The target, a carrier domain-containing protein from Pseudonocardiaceae: MTIAPSKSGLSTEQLVATLAELMTQGGFPTTARELNENLDALYDKWELDSLGHLDLMVALGNRFGVTITDADAEELKTPTATLHFLTTVLRVDS

The starting binder, a 115-residue nanobody: EVQLVESGGGLVQAGESLRLSCAASGSIFGVPFMGWYRQPPGKQREGVAAILPGGRTYYAESVKGRFAISKANAKNTVYLQMNSLRPEDTAVYYCKVIGGLGIYWGQGTQVTVSS

Backbone model:
Amino acid sequence: MTIAPSKSGLSTEQLVATLAELMTQGGFPTTARELNENLDALYDKWELDSLGHLDLMVALGNRFGVTITDADAEELKTPTATLHFLTTVLRVDS
Amino acid sequence: EVQLVESGGGLVQAGESLRLSCAASGSIFGVPFMGWYRQPPGKQREGVAAILPGGRTYYAESVKGRFAISKANAKNTVYLQMNSLRPEDTAVYYCKVIGGLGIYWGQGTQVTVSS
Repeated sequence: MTIAPSKSGLSTEQLVATLAELMTQGGFPTTARELNENLDALYDKWELDSLGHLDLMVALGNRFGVTITDADAEELKTPTATLHFLTTVLRVDS
Repeated sequence: EVQLVESGGGLVQAGESLRLSCAASGSIFGVPFMGWYRQPPGKQREGVAAILPGGRTYYAESVKGRFAISKANAKNTVYLQMNSLRPEDTAVYYCKVIGGLGIYWGQGTQVTVSS
């Protein structure tokens, strides 16, 4: 298997940075560093309510050109779960 | 660049209605998500209503049956019809749009409901 992240141009570090950017734009300020230190925390830590979480999922889907279904979103309750999903659908090695 | 302009806020008495509008201008086209948030005095901002991708609507439990969200695609405008207003609906209401590259907020419009 070749190096898939170099082929896509994305790294796990870039995914974390984008997640932090979109959370902040959505009104839930954070940084890539804070996310990396709290990857397993529920999004409640940043005070995302259910609509804020849906917003984040829509924004991620738009940014990366992927489909995030309601069923997917129900499993994506932490940065870790979200990054795992994104690395899987974009074929980015973590 | 995308700009969102809210209008329709104001001071009303409990039981009255208001209709908020949010007009999107700029280069974002075909935005699949448009929604309304509010920030009550001294509280964190909370989601109120949204039209999700695919056209499905979402409402906070506290506003179900009283508020209705709709959009006019030809005008890139989303509306929030707020009926049977209560003092606890007092807040700054913000429009939020999710486009292809980012998340955009309106400037906010004040809604004050007196008892």

The site centred on a helical stretch of the target bearing Leu51, Leu54, Asp55, Val58, Ala59 and Asn62, flanked by Gln25, Gly26, Glu47, Asp49 and Asp70. Numbering is sequential along each chain, with no antibody scheme. Structures and binding effects were all predicted, so experiments might show otherwise. Each round made replacements in the best binder so far, called the template.

## Round 1: CDR1 and CDR3

With F33L and G100Q, predicted binding came out stronger than for the starting design. In CDR1, Phe33 had rested against the target's Leu51, Asp55 and Val58, whereas the smaller leucine settled on Leu54 and Val58. In CDR3, Gly100 had only grazed the target, but glutamine hydrogen-bonded to the backbone of Asn62. The binder's Pro53 lost contact with Val58. Either a better nonpolar fit or the new bond could explain the gain, and both replacements entered the template.

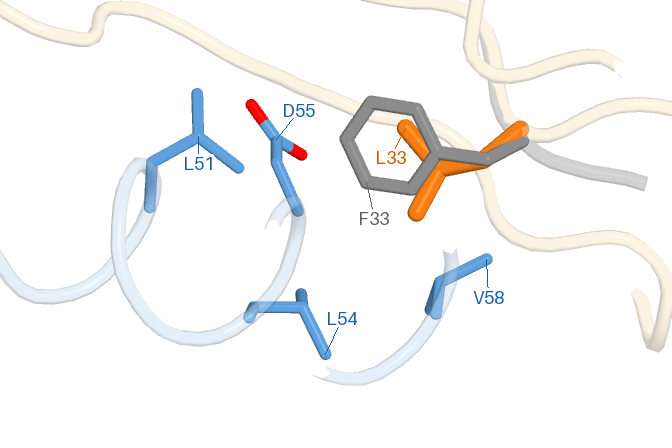
F33L, with the old side chain gray, the new one orange, and target residues Leu51, Leu54, Asp55 and Val58 blue. In every panel, a dashed line is a polar contact in that particular model; the description keeps to bonds found in a majority of the models.

## Round 2: CDR2 and CDR3

The variant carrying R56H, I98R, Q100F and L101E was classed as strongly reducing predicted affinity. His56 gave up arginine's salt bridge to the target's Asp70, Phe100 lost the hydrogen bond to Asn62, and Glu101 lost the backbone bond to Arg63. Arg98 gained a salt bridge to the target's Asp55, but the binder's Tyr37 stopped bonding to it. The lost polar links may have outweighed the gains, and the template stood.

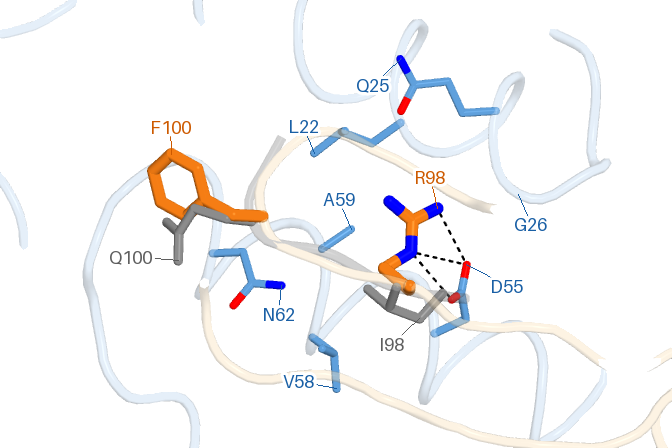
I98R and Q100F near the target's Asp55, Val58, Ala59 and Asn62.

## Round 3: CDR2 and CDR3

The L52F and I98L variant appeared to have far lower computed affinity than the template. Leu52 had lain against the target's Leu54, and Ile98 across Asp55, Val58 and Ala59. Both replacements stayed hydrophobic, suggesting that shape mattered, but the variant could not be placed reliably enough to read its contacts.

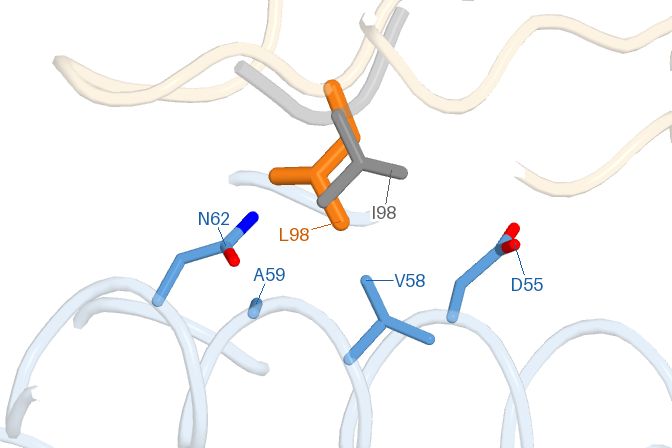
I98L with the target's Asp55, Val58, Ala59 and Asn62.

## Round 4: CDR1

With P32L, the modelled grip on the target tightened. Proline had made no lasting contact, while leucine reached the target's Val58 and Asn62, plausibly covering exposed nonpolar surface. The interface also shifted: the binder's Leu33 met Asp55, Gln44 met Glu47 and Tyr58 met Leu54, while its Tyr37 and Ala50 left Leu51 and its Leu52 left Leu54. Leu32 was carried forward.

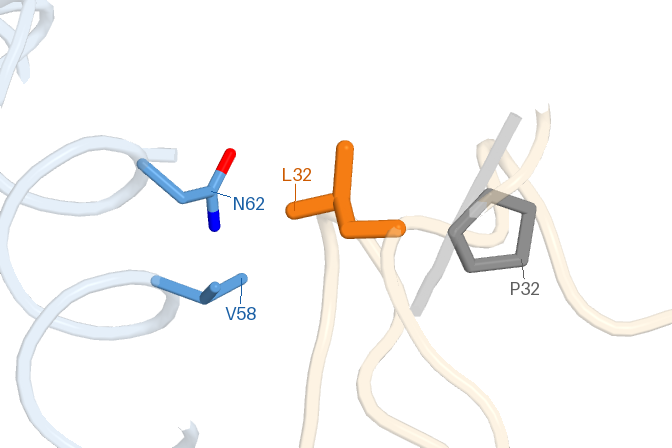
P32L beside the target's Val58 and Asn62.

## Round 5: CDR1 and CDR3

With L32D and I98F, predicted binding came out much weaker than for the template. Both original side chains had touched the target's Val58. Aspartate would suit that nonpolar surface poorly, and phenylalanine might crowd it, but no dependable model of the complex emerged to check either idea.

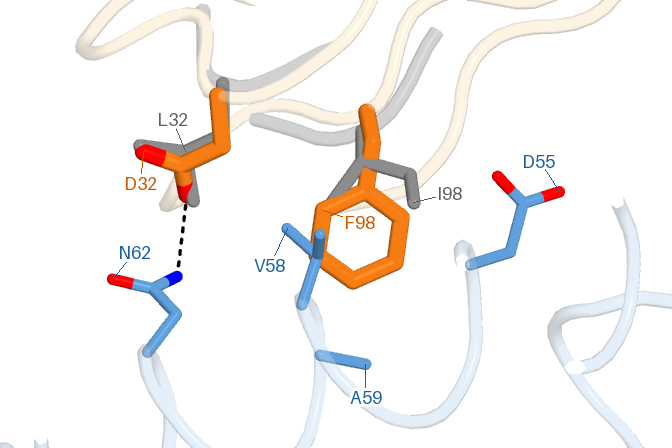
I98F and L32D with the target's Asp55, Val58, Ala59 and Asn62.

## Round 6: CDR2 and CDR3

Together, P53A, G54D, Y58F and G99A were classed as enhancing predicted affinity. Binder positions 53 and 54 stayed clear of the target, and position 99 still only brushed Asn62. Phe58, lacking tyrosine's hydroxyl, kept the contact with the target's Leu54, while Gln100 lost some packing against Asn62. These contacts did not explain the gain. All four replacements joined the template.

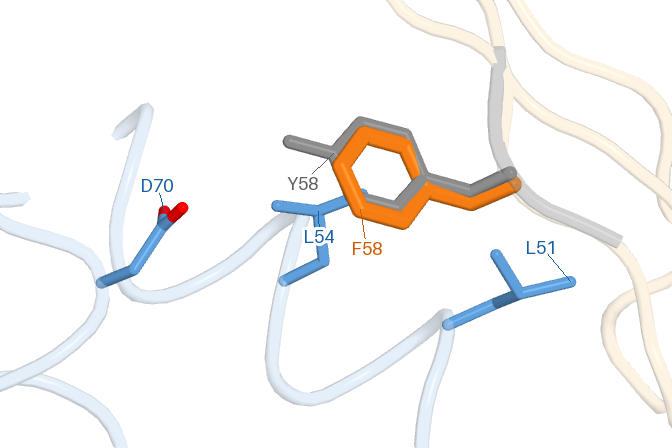
Y58F near the target's Leu51, Leu54 and Asp70.

## Round 7: CDR1

The L32Y variant's predicted affinity seemed lower than the template's. Tyrosine hydrogen-bonded to the target's Asn62 but gave up leucine's contact with Val58. The bond that Gln100 had by now formed to Asn62 through its own backbone also disappeared. The new polar contact apparently did not repay those losses.

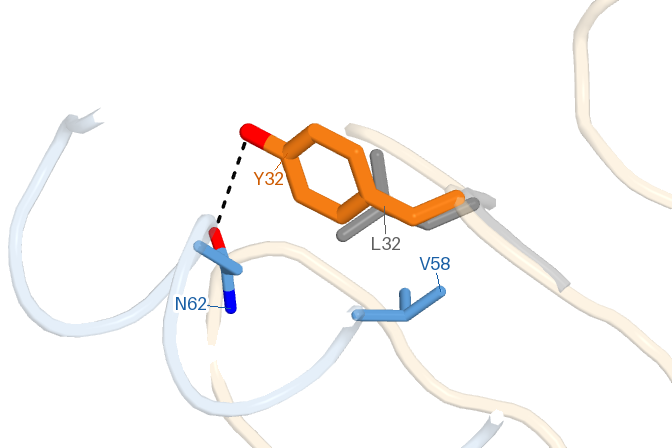
L32Y beside the target's Val58 and Asn62.

## Round 8: CDR1

The modelled grip of the L32G variant loosened. Without a side chain, position 32 scarcely reached the target's Val58 and Asn62, and Gln100 again lost its backbone bond, although Ile103 gained contact with the target's Gly26. Leucine may therefore have both covered the helix and steadied the neighbouring CDR3.

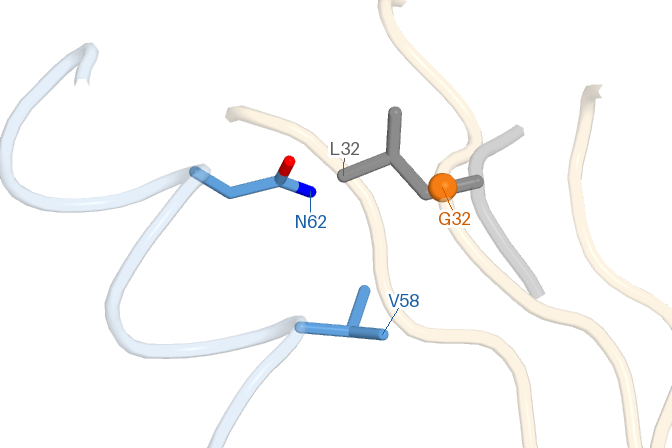
L32G beside the target's Val58 and Asn62.

## Round 9: CDR1 and CDR3

With L33M and Q100E, computed binding came out weaker than for the template. Methionine met the target's Leu54, Asp55 and Val58 just as leucine had, and Glu100 kept the backbone bond to Asn62. The contacts thus offered no explanation, though a more flexible side chain or added negative charge near an acidic target could have been costly.

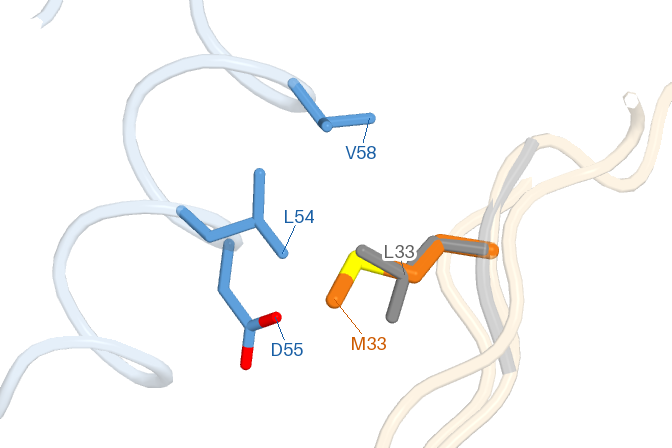
L33M against the target's Leu54, Asp55 and Val58.

## Round 10: CDR3

K96L was classed as roughly neutral for predicted affinity. Lys96 had formed a salt bridge with the target's Asp55 and a hydrogen bond to the Gly26 backbone, whereas leucine merely leaned on Asp55. The binder's Arg45 gained a bond to the backbone of the target's Gly27, which may have compensated. The template kept lysine.

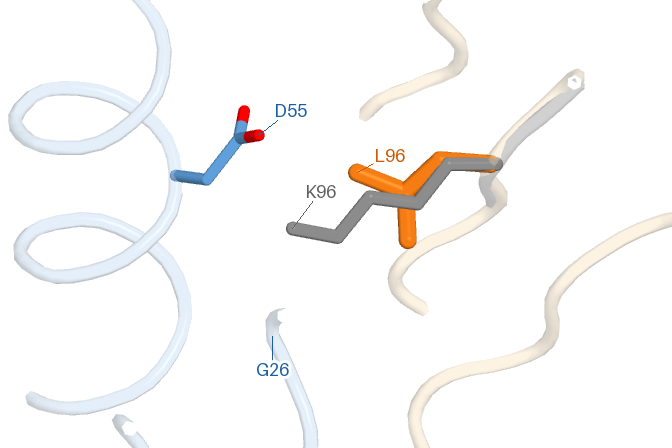
K96L with the target's Gly26 and Asp55.

## Round 11: CDR1 and CDR3

The L33R and K96L variant seemed about equal to the template in predicted affinity. Arg33 abandoned leucine's contacts with the target's Leu54 and Val58 but formed a salt bridge with Asp55, which Leu96 now hardly reached. The binder's Arg45 again bonded to Gly27. The relocated charge pair may have offset the lost packing, and neither replacement was kept.

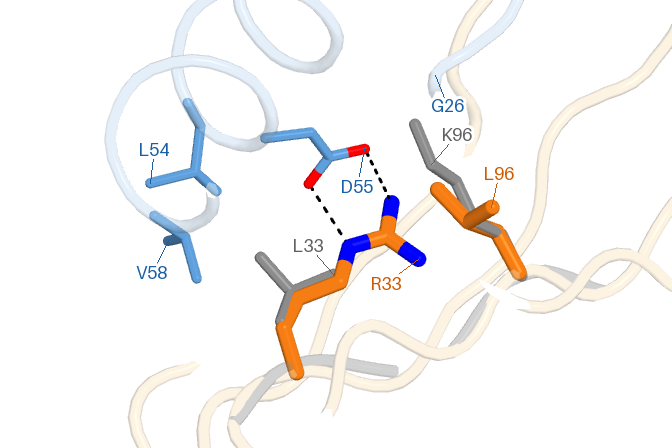
L33R and K96L with the target's Gly26, Leu54, Asp55 and Val58.

## Round 12: all three CDRs

With L32M, L33I, A50W and Q100E, the modelled grip loosened sharply. The template's Leu32 and Leu33 had covered the target helix, Gln100 had bonded to Asn62, and Ala50 had sat at the edge of the target's Leu51 and Leu54. Tryptophan may have been too large there, but the variant's placement was too uncertain to assign a cause.

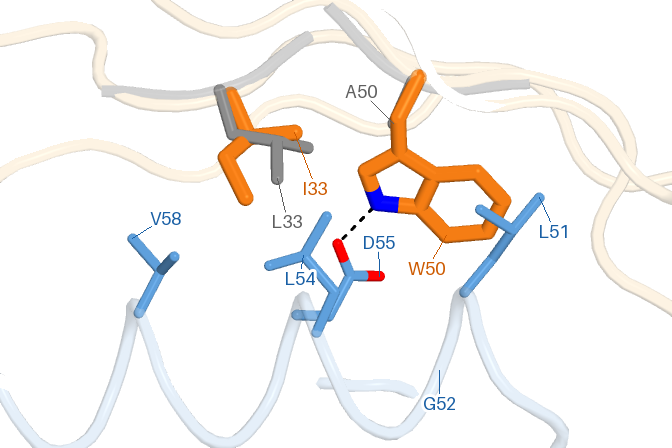
L33I and A50W with the target's Leu51, Leu54, Asp55 and Val58.

## Round 13: CDR1 and CDR3

With L33F and Q100G, which restored the starting residues, predicted binding came out far weaker than for the template. Phe33 touched the same target residues as leucine, but Gly100 lost the backbone bond to Asn62, and the binder's Tyr37 no longer rested against Asp55. This supported the pair from round 1 without separating their contributions.

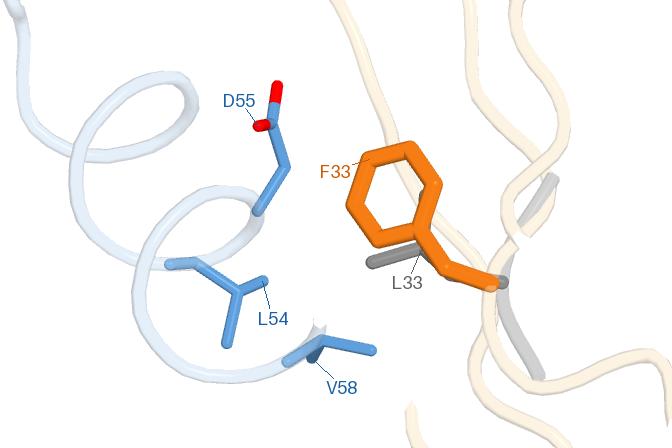
L33F against the target's Leu54, Asp55 and Val58.

## Round 14: all three CDRs

The combination of L32V, F58M, I98L and I103Y was classed as greatly reducing predicted affinity. Val32 kept leucine's partners, and Met58 spread from the target's Leu54 to Ser50 and Leu51. Leu98 shifted from Asp55 toward Ala59. Tyr103 extended beyond isoleucine's contact with the target's Gln25 to hydrogen-bond with Asp55, while Lys96 lost its packing against Gly26 and Asp55. Crowding around that aspartate was one possible cause.

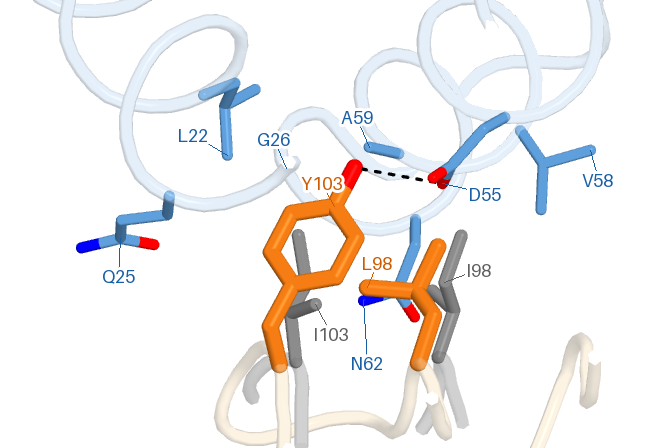
I103Y and I98L near the target's Gln25, Gly26, Asp55, Val58 and Ala59.

## Round 15: CDR2 and CDR3

The R56L and K96A variant appeared to have much lower computed affinity than the template. Neither new residue held onto the target, so the salt bridges to Asp70 and Asp55 both vanished, as did lysine's bond to Gly26. The binder's Arg45 again reached Gly27. Since K96L had been tolerated, suspicion fell on losing Arg56, although alanine at 96 was never tested alone.

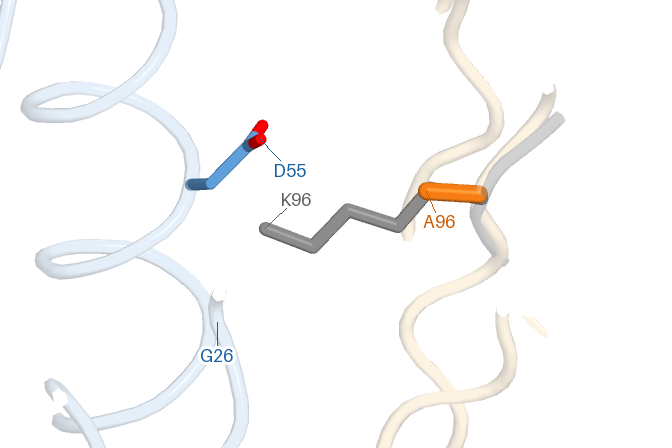
K96A with the target's Gly26 and Asp55.

## Round 16: CDR1

The modelled grip of the L32W variant loosened. Like tyrosine, tryptophan hydrogen-bonded to the target's Asn62 while leaving Val58, and Gln100 lost its backbone bond. A new bond from the binder's Arg45 to Gly27 evidently did not compensate. Large rings seemed to fit this spot less well than leucine.

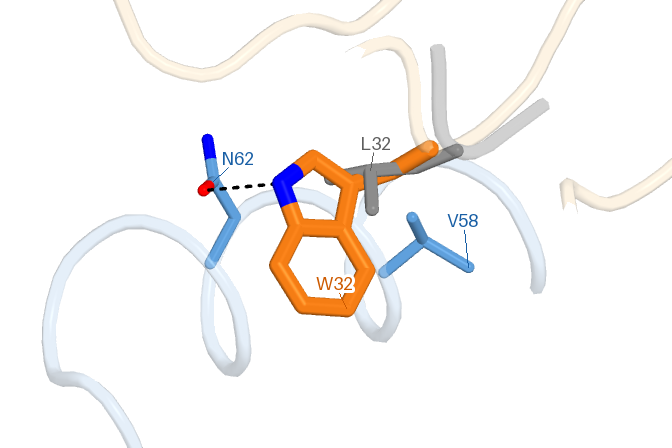
L32W beside the target's Val58 and Asn62.

## The final design and what the target favored

The best design was the template from round 6, carrying P32L, F33L, P53A, G54D, Y58F, G99A and G100Q. Its interface was modelled with confidence, and its predicted binding was far better than at the start.

Final sequence: EVQLVESGGGLVQAGESLRLSCAASGSIFGVLLMGWYRQPPGKQREGVAAILADGRTFYAESVKGRFAISKANAKNTVYLQMNSLRPEDTAVYYCKVIAQLGIYWGQGTQVTVSS

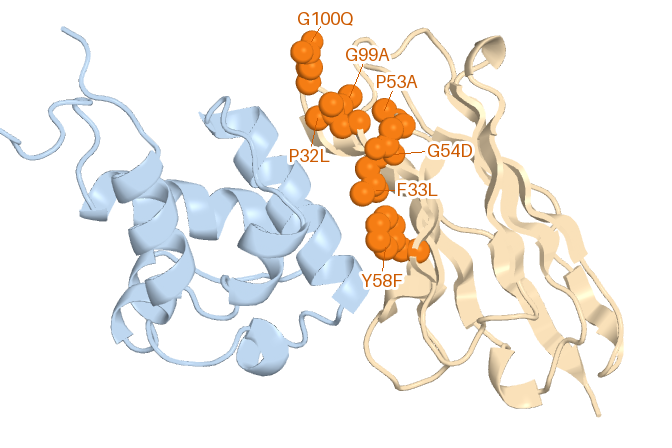
The final complex, with the target pale blue, the binder pale orange, and side chains differing from the start as orange spheres.

The predictions favored medium-sized aliphatic side chains around the target's Val58: Leu32, Leu33 and Ile98. The evidence was clearest at 32, where leucine beat proline, glycine, tyrosine and tryptophan. Every variant that replaced Ile98 fared far worse, though each carried other changes. The binder's Phe58 added nonpolar cover over the target's Leu54.

Polar contacts surrounded this patch. The binder's Gln100 bonded to Asn62, and its Arg56 paired with Asp70. Both looked worth preserving, although neither was tested alone. The target's Asp55 was met by Tyr37 and Lys96, but that salt bridge proved dispensable when leucine took lysine's place. At the edges, the binder's Gln44 and Gly47 held the target's Glu47 and Asp49, while its Ile103 and Trp105 met Gln25.

The predictions argued against glycine or large rings at 32, and against trading contact with the target's Val58 for a hydrogen bond to Asn62. More tentatively, they disfavored restoring Phe33 with Gly100, putting acidic residues at 32, 100 or 101, and removing both salt bridges at once.